A tryptophan on an exposed strand, next to a helix bearing alanines and leucines, marks this site on a DUF5825 family protein from Actinomycetes. The binder is a 64-residue minibinder. All structures and binding outcomes here come from a predictive model, and none has been measured in the laboratory.

Target sequence: MCPDADAASARALVLVRELTAHGVAVDWTARCHDGCHGGGLFTHLHPPTRIDGDPDGATTATWRDAFFPCRCVHRRGPGFVEVRDRRSGALEVVTIDEPEHLAAVVAATEGVATDLVTAEVRDDLVGARLVVERAGRLWWLPTRAYRWPFPALIV

Starting binder: RSSREGEFYIERIGDNRLRLYFQSPYLTMEMNVSLSPEALSMSEKEKKLLMRKIEELAERYLSQ

The two are predicted to dock like this:
Amino acid sequence: MCPDADAASARALVLVRELTAHGVAVDWTARCHDGCHGGGLFTHLHPPTRIDGDPDGATTATWRDAFFPCRCVHRRGPGFVEVRDRRSGALEVVTIDEPEHLAAVVAATEGVATDLVTAEVRDDLVGARLVVERAGRLWWLPTRAYRWPFPALIV
Amino acid sequence: RSSREGEFYIERIGDNRLRLYFQSPYLTMEMNVSLSPEALSMSEKEKKLLMRKIEELAERYLSQ
Repeated sequence: MCPDADAASARALVLVRELTAHGVAVDWTARCHDGCHGGGLFTHLHPPTRIDGDPDGATTATWRDAFFPCRCVHRRGPGFVEVRDRRSGALEVVTIDEPEHLAAVVAATEGVATDLVTAEVRDDLVGARLVVERAGRLWWLPTRAYRWPFPALIV
Repeated sequence: RSSREGEFYIERIGDNRLRLYFQSPYLTMEMNVSLSPEALSMSEKEKKLLMRKIEELAERYLSQ
């Protein structure tokens, strides 16, 4: 995955997020023309089989070793979103119920222009590692918990 | 199929597999999506709906 490139690359990441949430078997390969990095932000998404330019497969191996279903998952309830995130190695639970933050989360699901989100909200979501900024937009990272017919494992 | 920023195509392979390819100046991606072993026990109607949903997701995110 090439997270620094363009809107098309960001949408490919979102596709992987949605496929991961549906629990289907995914075999994907990628070549990123400017290199690939994620700093641990994407280890909850289905790992690629191969990334071209990945020496000895180290990036994919690290990602595959870290990945498990629902490693960073969210669910929505009345007036809130709850995130359960294990990407740091411990369970971190975040509840988002402030109206401005909640609106940003909803909009970021399909990508929201960064300038339509206040700096405070953006900094909170980025600092919690719940969004990534790519191509002038913020993109929601947690996978959605589905109950039927393909539940992500909810912990 | 093609967009201004890249080339994209989807191919359905049998009832339970989707192959897709996406290329832009910044990313080349190949993907094979299939029903997991757990999903193969679903009814034929449920499997068909899931595969249609997966095709819709690919179209939504990669064609534009």

The binder's fourth strand pairs with the target's strand from Ala25 to Arg31, which includes that tryptophan, Trp28. Its second helix lies against the target's Leu15, Glu18, Leu19 and His22. Each candidate mutates the working design, the best binder so far, and is compared with it.

What happens with Tyr26Lys + Leu27Ala? The binder's loop residue Tyr26 touches the target's Ala5, Asp6 and His33, while Leu27, on the pairing strand, rests on target Ser9. Predicted affinity decreases. The lysine reaches the target's Asp4, Asp6 and His33, but the alanine only grazes its neighbors, so lost packing at position 27 may be the cost.

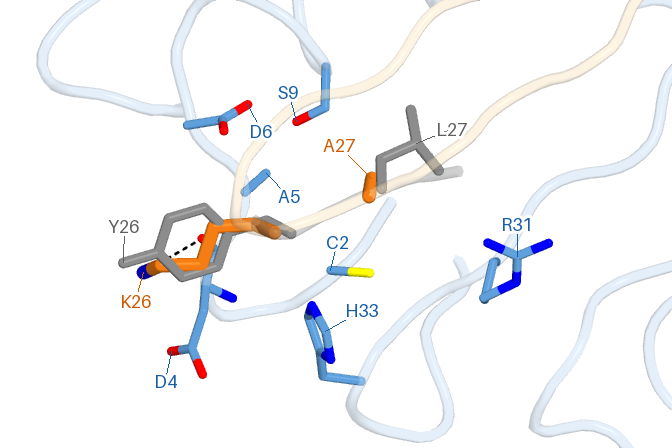
Tyr26Lys + Leu27Ala near target Asp4, Asp6, Ser9 and His33, with old side chains gray, new ones orange and target residues blue. Dashes in these pictures mark polar contacts in a single prediction; the description keeps to bonds found in a majority of the models.

How does Leu27Met + Leu62Lys fare? Leu27 meets target Ser9, and Leu62, at the end of the binder's second helix, covers target Ala12 and Leu15. The result is a large predicted loss. Methionine retains Ser9, whereas lysine finds no lasting partner, probably because its charge suits that nonpolar patch poorly.

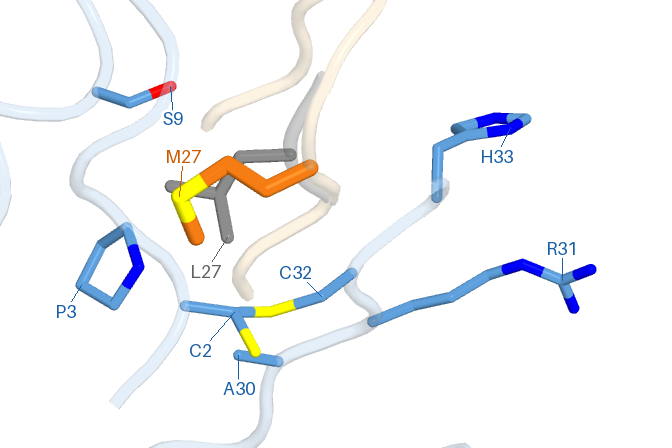
Leu27Met beside target Ser9, Arg31 and His33.

What of Glu30Arg + Ser36Thr + Arg60Tyr? Glu30 pairs through its backbone with target Thr29, loop residue Ser36 brushes target Gly23 and Ala25, and helical Arg60 grazes target Glu110. Predicted affinity increases, and this becomes the working design. Arginine keeps the strand pairing, threonine packs against target Val24 and Ala25, and tyrosine lies against Glu110 and hydrogen-bonds to it. Either new contact could help, though the three mutations cannot be credited separately.

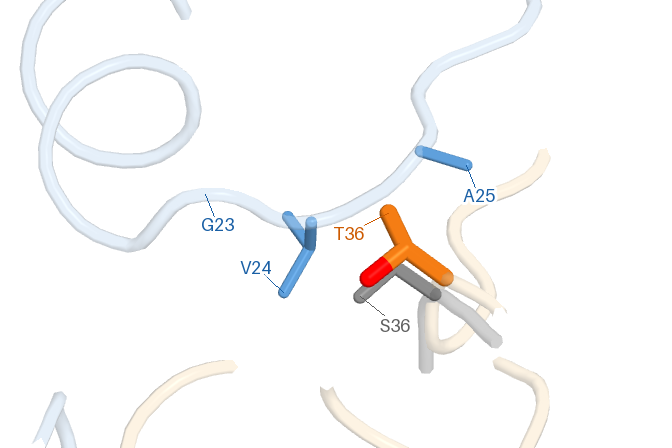
Ser36Thr beside target Gly23, Val24 and Ala25.

What does Leu27Met do alone, replacing the leucine on target Ser9? It is predicted to be harmless, with no clear gain, and is not kept. Methionine touches both Ser9 and Ala12 of the target. This tolerance points to Leu62Lys as the source of the earlier loss.

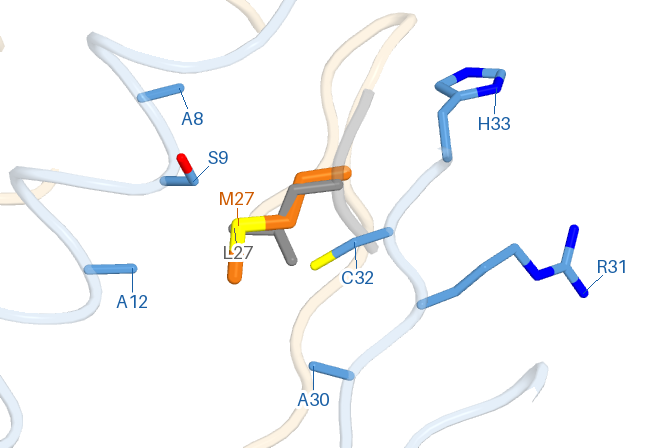
Leu27Met near target Ser9 and Ala12.

How about Glu46Pro + Ala58Ile, both in the second helix? Glu46 has no regular partner, and Ala58 just reaches target Leu15. The pair is predicted to destabilize the complex. Isoleucine does pack against Leu15, but the binder's Ile54 loses target His22. The larger side chain may displace the helix, or proline may distort it.

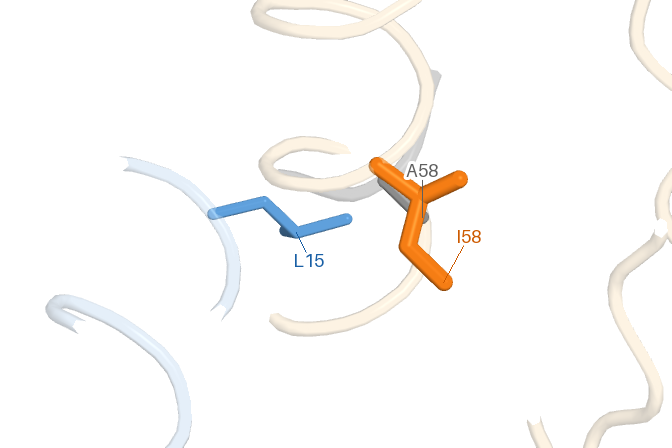
Ala58Ile facing target Leu15.

What follows from Thr36Asn, where threonine sits against target Val24 and Ala25? The candidate is inferior by the score. Asparagine holds neither contact, which suggests that threonine's methyl group suits this small nonpolar surface better than an amide does.

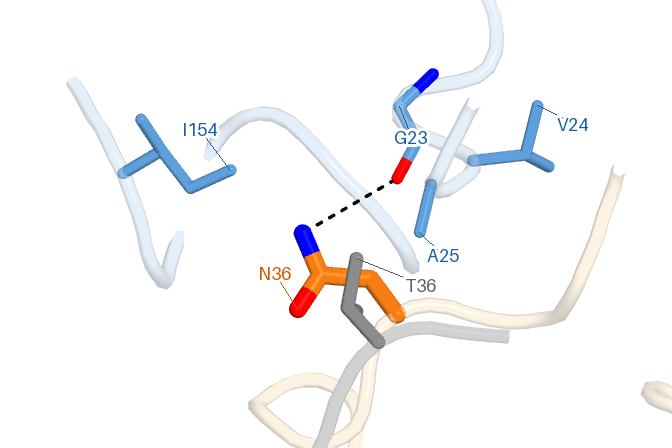
Thr36Asn near target Gly23, Val24 and Ala25.

Where does Glu46Asp + Tyr60Leu + Tyr61Asn lead? Glu46 is free of the target, Tyr60 bonds to its Glu110, and Tyr61 covers its Val14, Leu15 and Glu18. Predicted affinity hardly moves, so the working design stays. Aspartate grazes target Trp148, leucine nearly leaves Glu110, and asparagine retains Val14 and Leu15. Neither tyrosine appears essential.

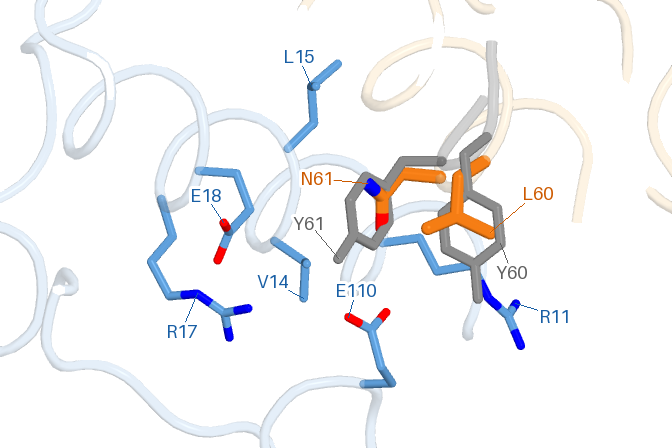
Tyr60Leu + Tyr61Asn near target Val14, Leu15, Glu18 and Glu110.

What comes of Met31Trp + Val33Phe + Leu57Met? On the binder's strand, Met31 touches target Leu19, Val26 and Trp28, and Val33 touches target Val24; helical Leu57 meets target Glu18. Predicted affinity decreases sharply. The model cannot place the binder reliably, so new contacts cannot be read. Two large rings on the same face of the strand may overfill the interface.

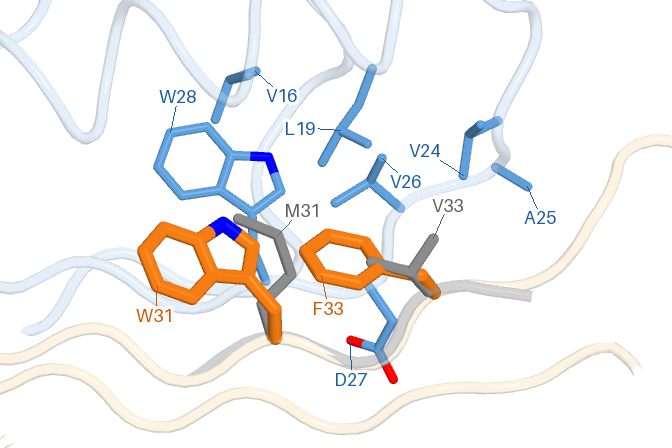
Met31Trp + Val33Phe near target Leu19, Val24, Val26 and Trp28.

What about Pro25Glu, at a loop position that skims target His33? The score is about level, and the mutation is dropped. Glutamate makes equally little contact, as might be expected at the rim.

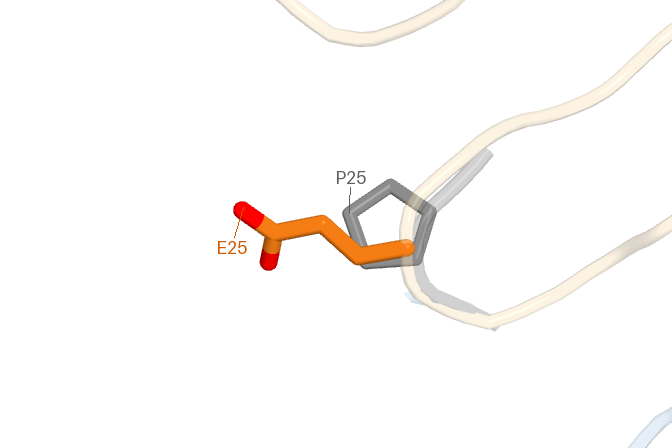
Pro25Glu, with no target residue close enough to be drawn.

How does the complex respond to Thr28Gln + Ile54Leu + Tyr61Gln? Thr28 pairs with target Arg31, Ile54 covers target Leu19, His22 and Val24, and Tyr61 lies on target Val14, Leu15 and Glu18. The set is predicted to be neutral and is not adopted. Gln28 adds packing on Arg31, Leu54 gives up Leu19, and Gln61 leaves Glu18 while taking over the bond to target Glu110 from the binder's Tyr60. These exchanges may cancel.

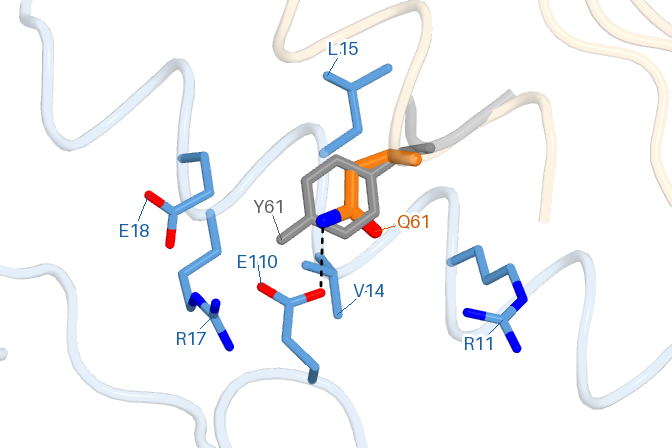
Tyr61Gln near target Val14, Leu15, Glu18 and Glu110.

What is the effect of Tyr26His + Met31Ile + Ile54Phe? Tyr26 touches target Ala5 and His33, Met31 spans target Leu19, Val26 and Trp28, and Ile54 meets target Leu19, His22 and Val24. The combination is predicted to be very harmful. Histidine adds a bond to target Asp34 and phenylalanine keeps all three partners, but Ile31 reaches only Trp28. The short, branched side chain may leave a gap, although crowding by Phe54 is also possible.

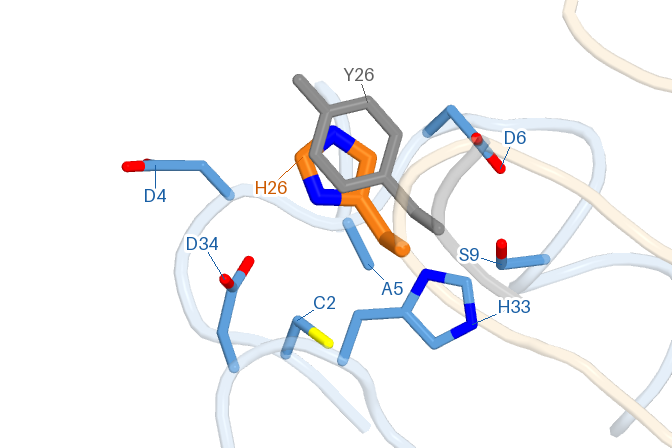
Tyr26His near target Ala5, Asp6, His33 and Asp34.

And Tyr26His by itself, replacing the ring on target Ala5 and His33? Predicted affinity is essentially unchanged, and tyrosine stays. Histidine holds only Ala5, so this position seems forgiving, and the preceding loss probably arose at position 31 or 54.

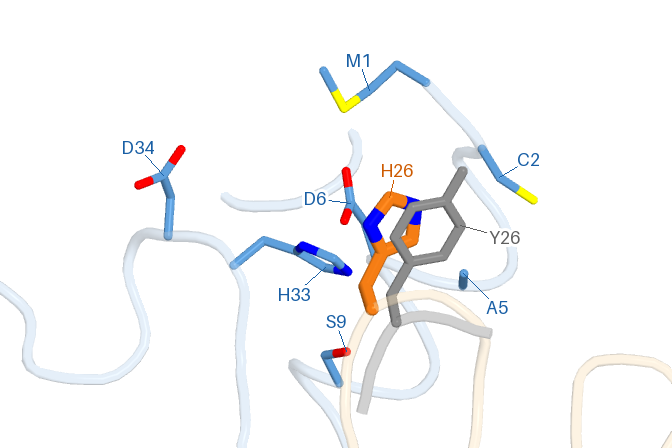
Tyr26His near target Ala5 and His33.

What does Ala39Gln bring to the first helix, where alanine makes no consistent contact? It is predicted to stabilize the complex and joins the working design. Glutamine hydrogen-bonds to the backbone of target His22 and Gly23 and packs against target Val24. Its length and amide probably let it reach backbone groups left exposed where the target's helix ends.

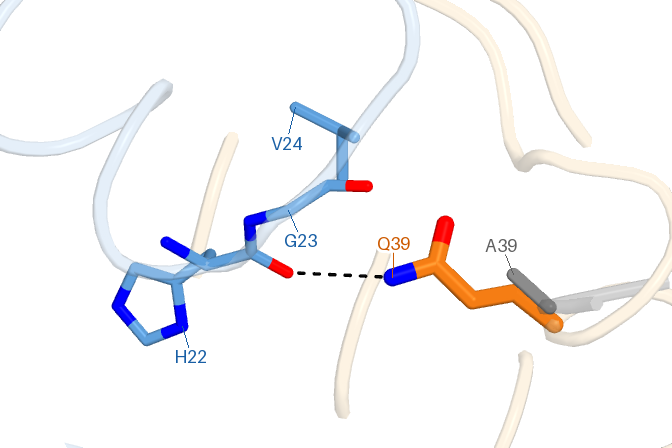
Ala39Gln beside target His22, Gly23 and Val24.

How does Arg4Pro turn out, in a loop with no regular target contact? It is predicted to be harmless but is not retained. Proline also stays clear of the target, which probably explains the lack of effect.

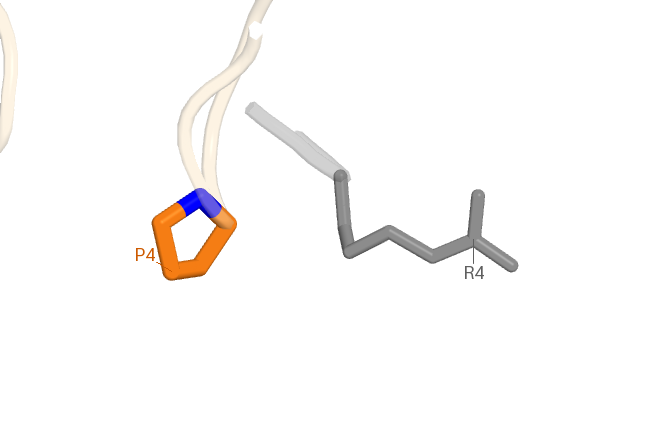
Arg4Pro, with no target residue near enough to be shown.

What happens under Met31Phe + Leu50Met? Met31 contacts target Leu19, Val26 and Trp28, and helical Leu50 rests on target His22 and Val24. There is no clear predicted gain or loss, so the working design stands. Phenylalanine keeps Leu19 and Trp28 and trades Val26 for target Leu15 and Val16, while Met50 loosens its hold. Position 31 can apparently take a ring, and reaching Leu19 may be what matters.

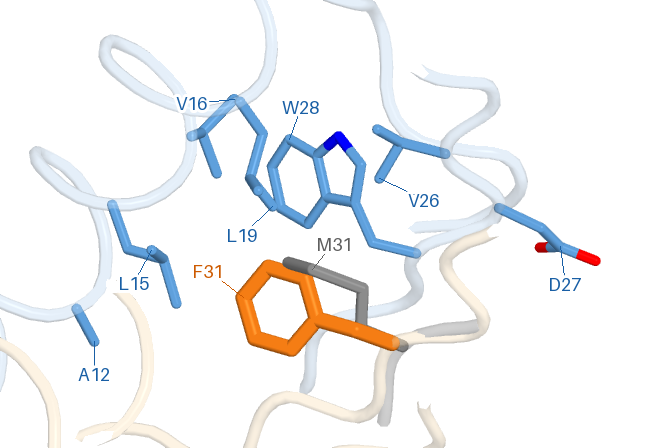
Met31Phe among target Leu15, Val16, Leu19 and Trp28.

What results from Met29Ala + Ala58Gly + Leu62Asn? Strand residue Met29 packs against target Ala12 and Trp28, while Ala58 and Leu62 both touch target Leu15. The candidate is far inferior by the score. All three contacts fade or vanish, and the binder's Met31 slips off target Leu19. Stripping away so much nonpolar surface is the likely cause, with glycine perhaps also weakening the helix.

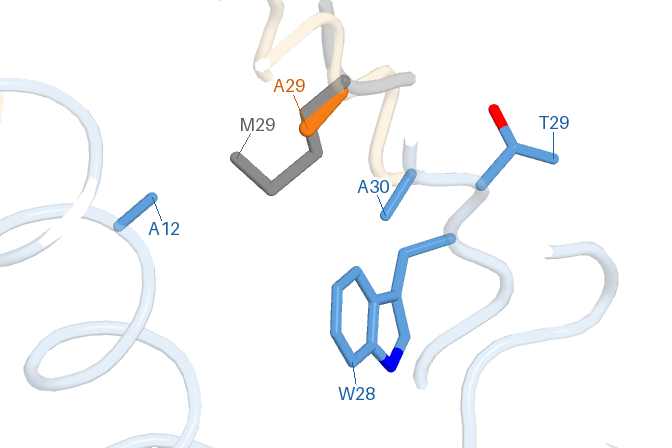
Met29Ala near target Ala12 and Trp28.

What about Tyr26Lys + Val33Ile? Tyr26 now touches target Asp6 and bonds to target His33, and Val33 sits on target Leu19 and Val24. This is a predicted gain, and both mutations are carried forward. Lysine packs against Asp6 and forms a backbone hydrogen bond with it, while isoleucine keeps valine's partners. Positive charge may suit the acidic loop, and an extra carbon may improve the fit, but their shares are unresolved. The result also supports blaming Leu27Ala for the earlier loss involving Tyr26Lys.

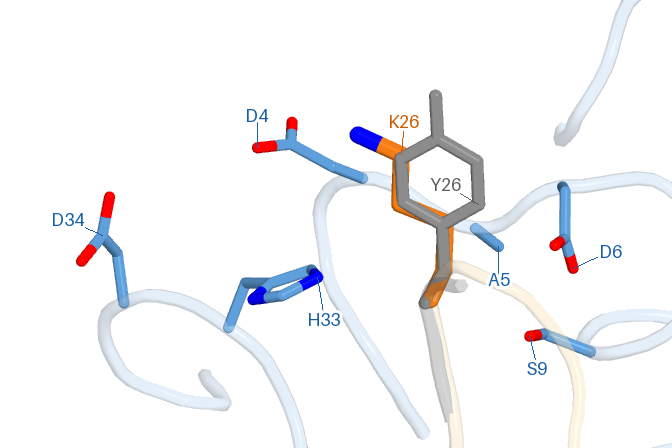
Tyr26Lys near target Asp4, Asp6 and His33.

The best design therefore carries Tyr26Lys + Glu30Arg + Val33Ile + Ser36Thr + Ala39Gln + Arg60Tyr. It is far superior to the start by the score, and its predicted interface is confident.

Final binder: RSSREGEFYIERIGDNRLRLYFQSPKLTMRMNISLTPEQLSMSEKEKKLLMRKIEELAEYYLSQ

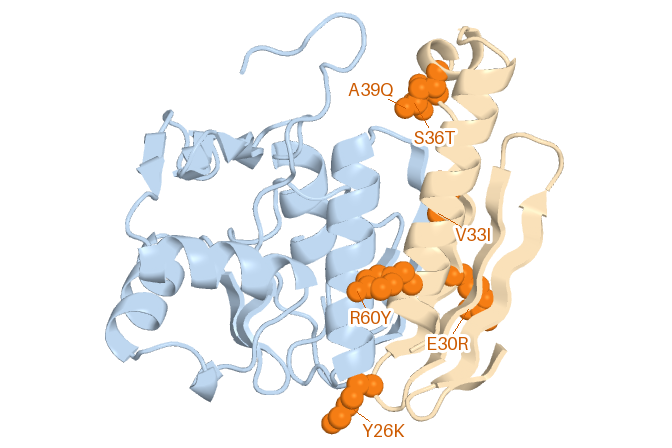
The whole final complex, with the target pale blue, the binder pale orange and side chains that differ from the start as orange spheres.

For this target, the predictions favor backbone pairing through binder positions 28, 30, 32 and 34, beside a well-filled nonpolar core. That means leucine or methionine at 27, methionine at 29, methionine or phenylalanine at 31, and isoleucine or valine at 33. From the helix, isoleucine or leucine at 54 and leucine at 62 help cover the target's Val24 and Leu15. At the edge, the clearest preferences are threonine at 36 and glutamine at 39, which reaches the target's backbone at His22. Positions 4, 25, 26, 60 and 61 allow more variety.

The predictions disfavor asparagine at 36 and, judging from combined mutations, shrinking the core side chains, making position 62 polar or charged, and placing large rings at both 31 and 33.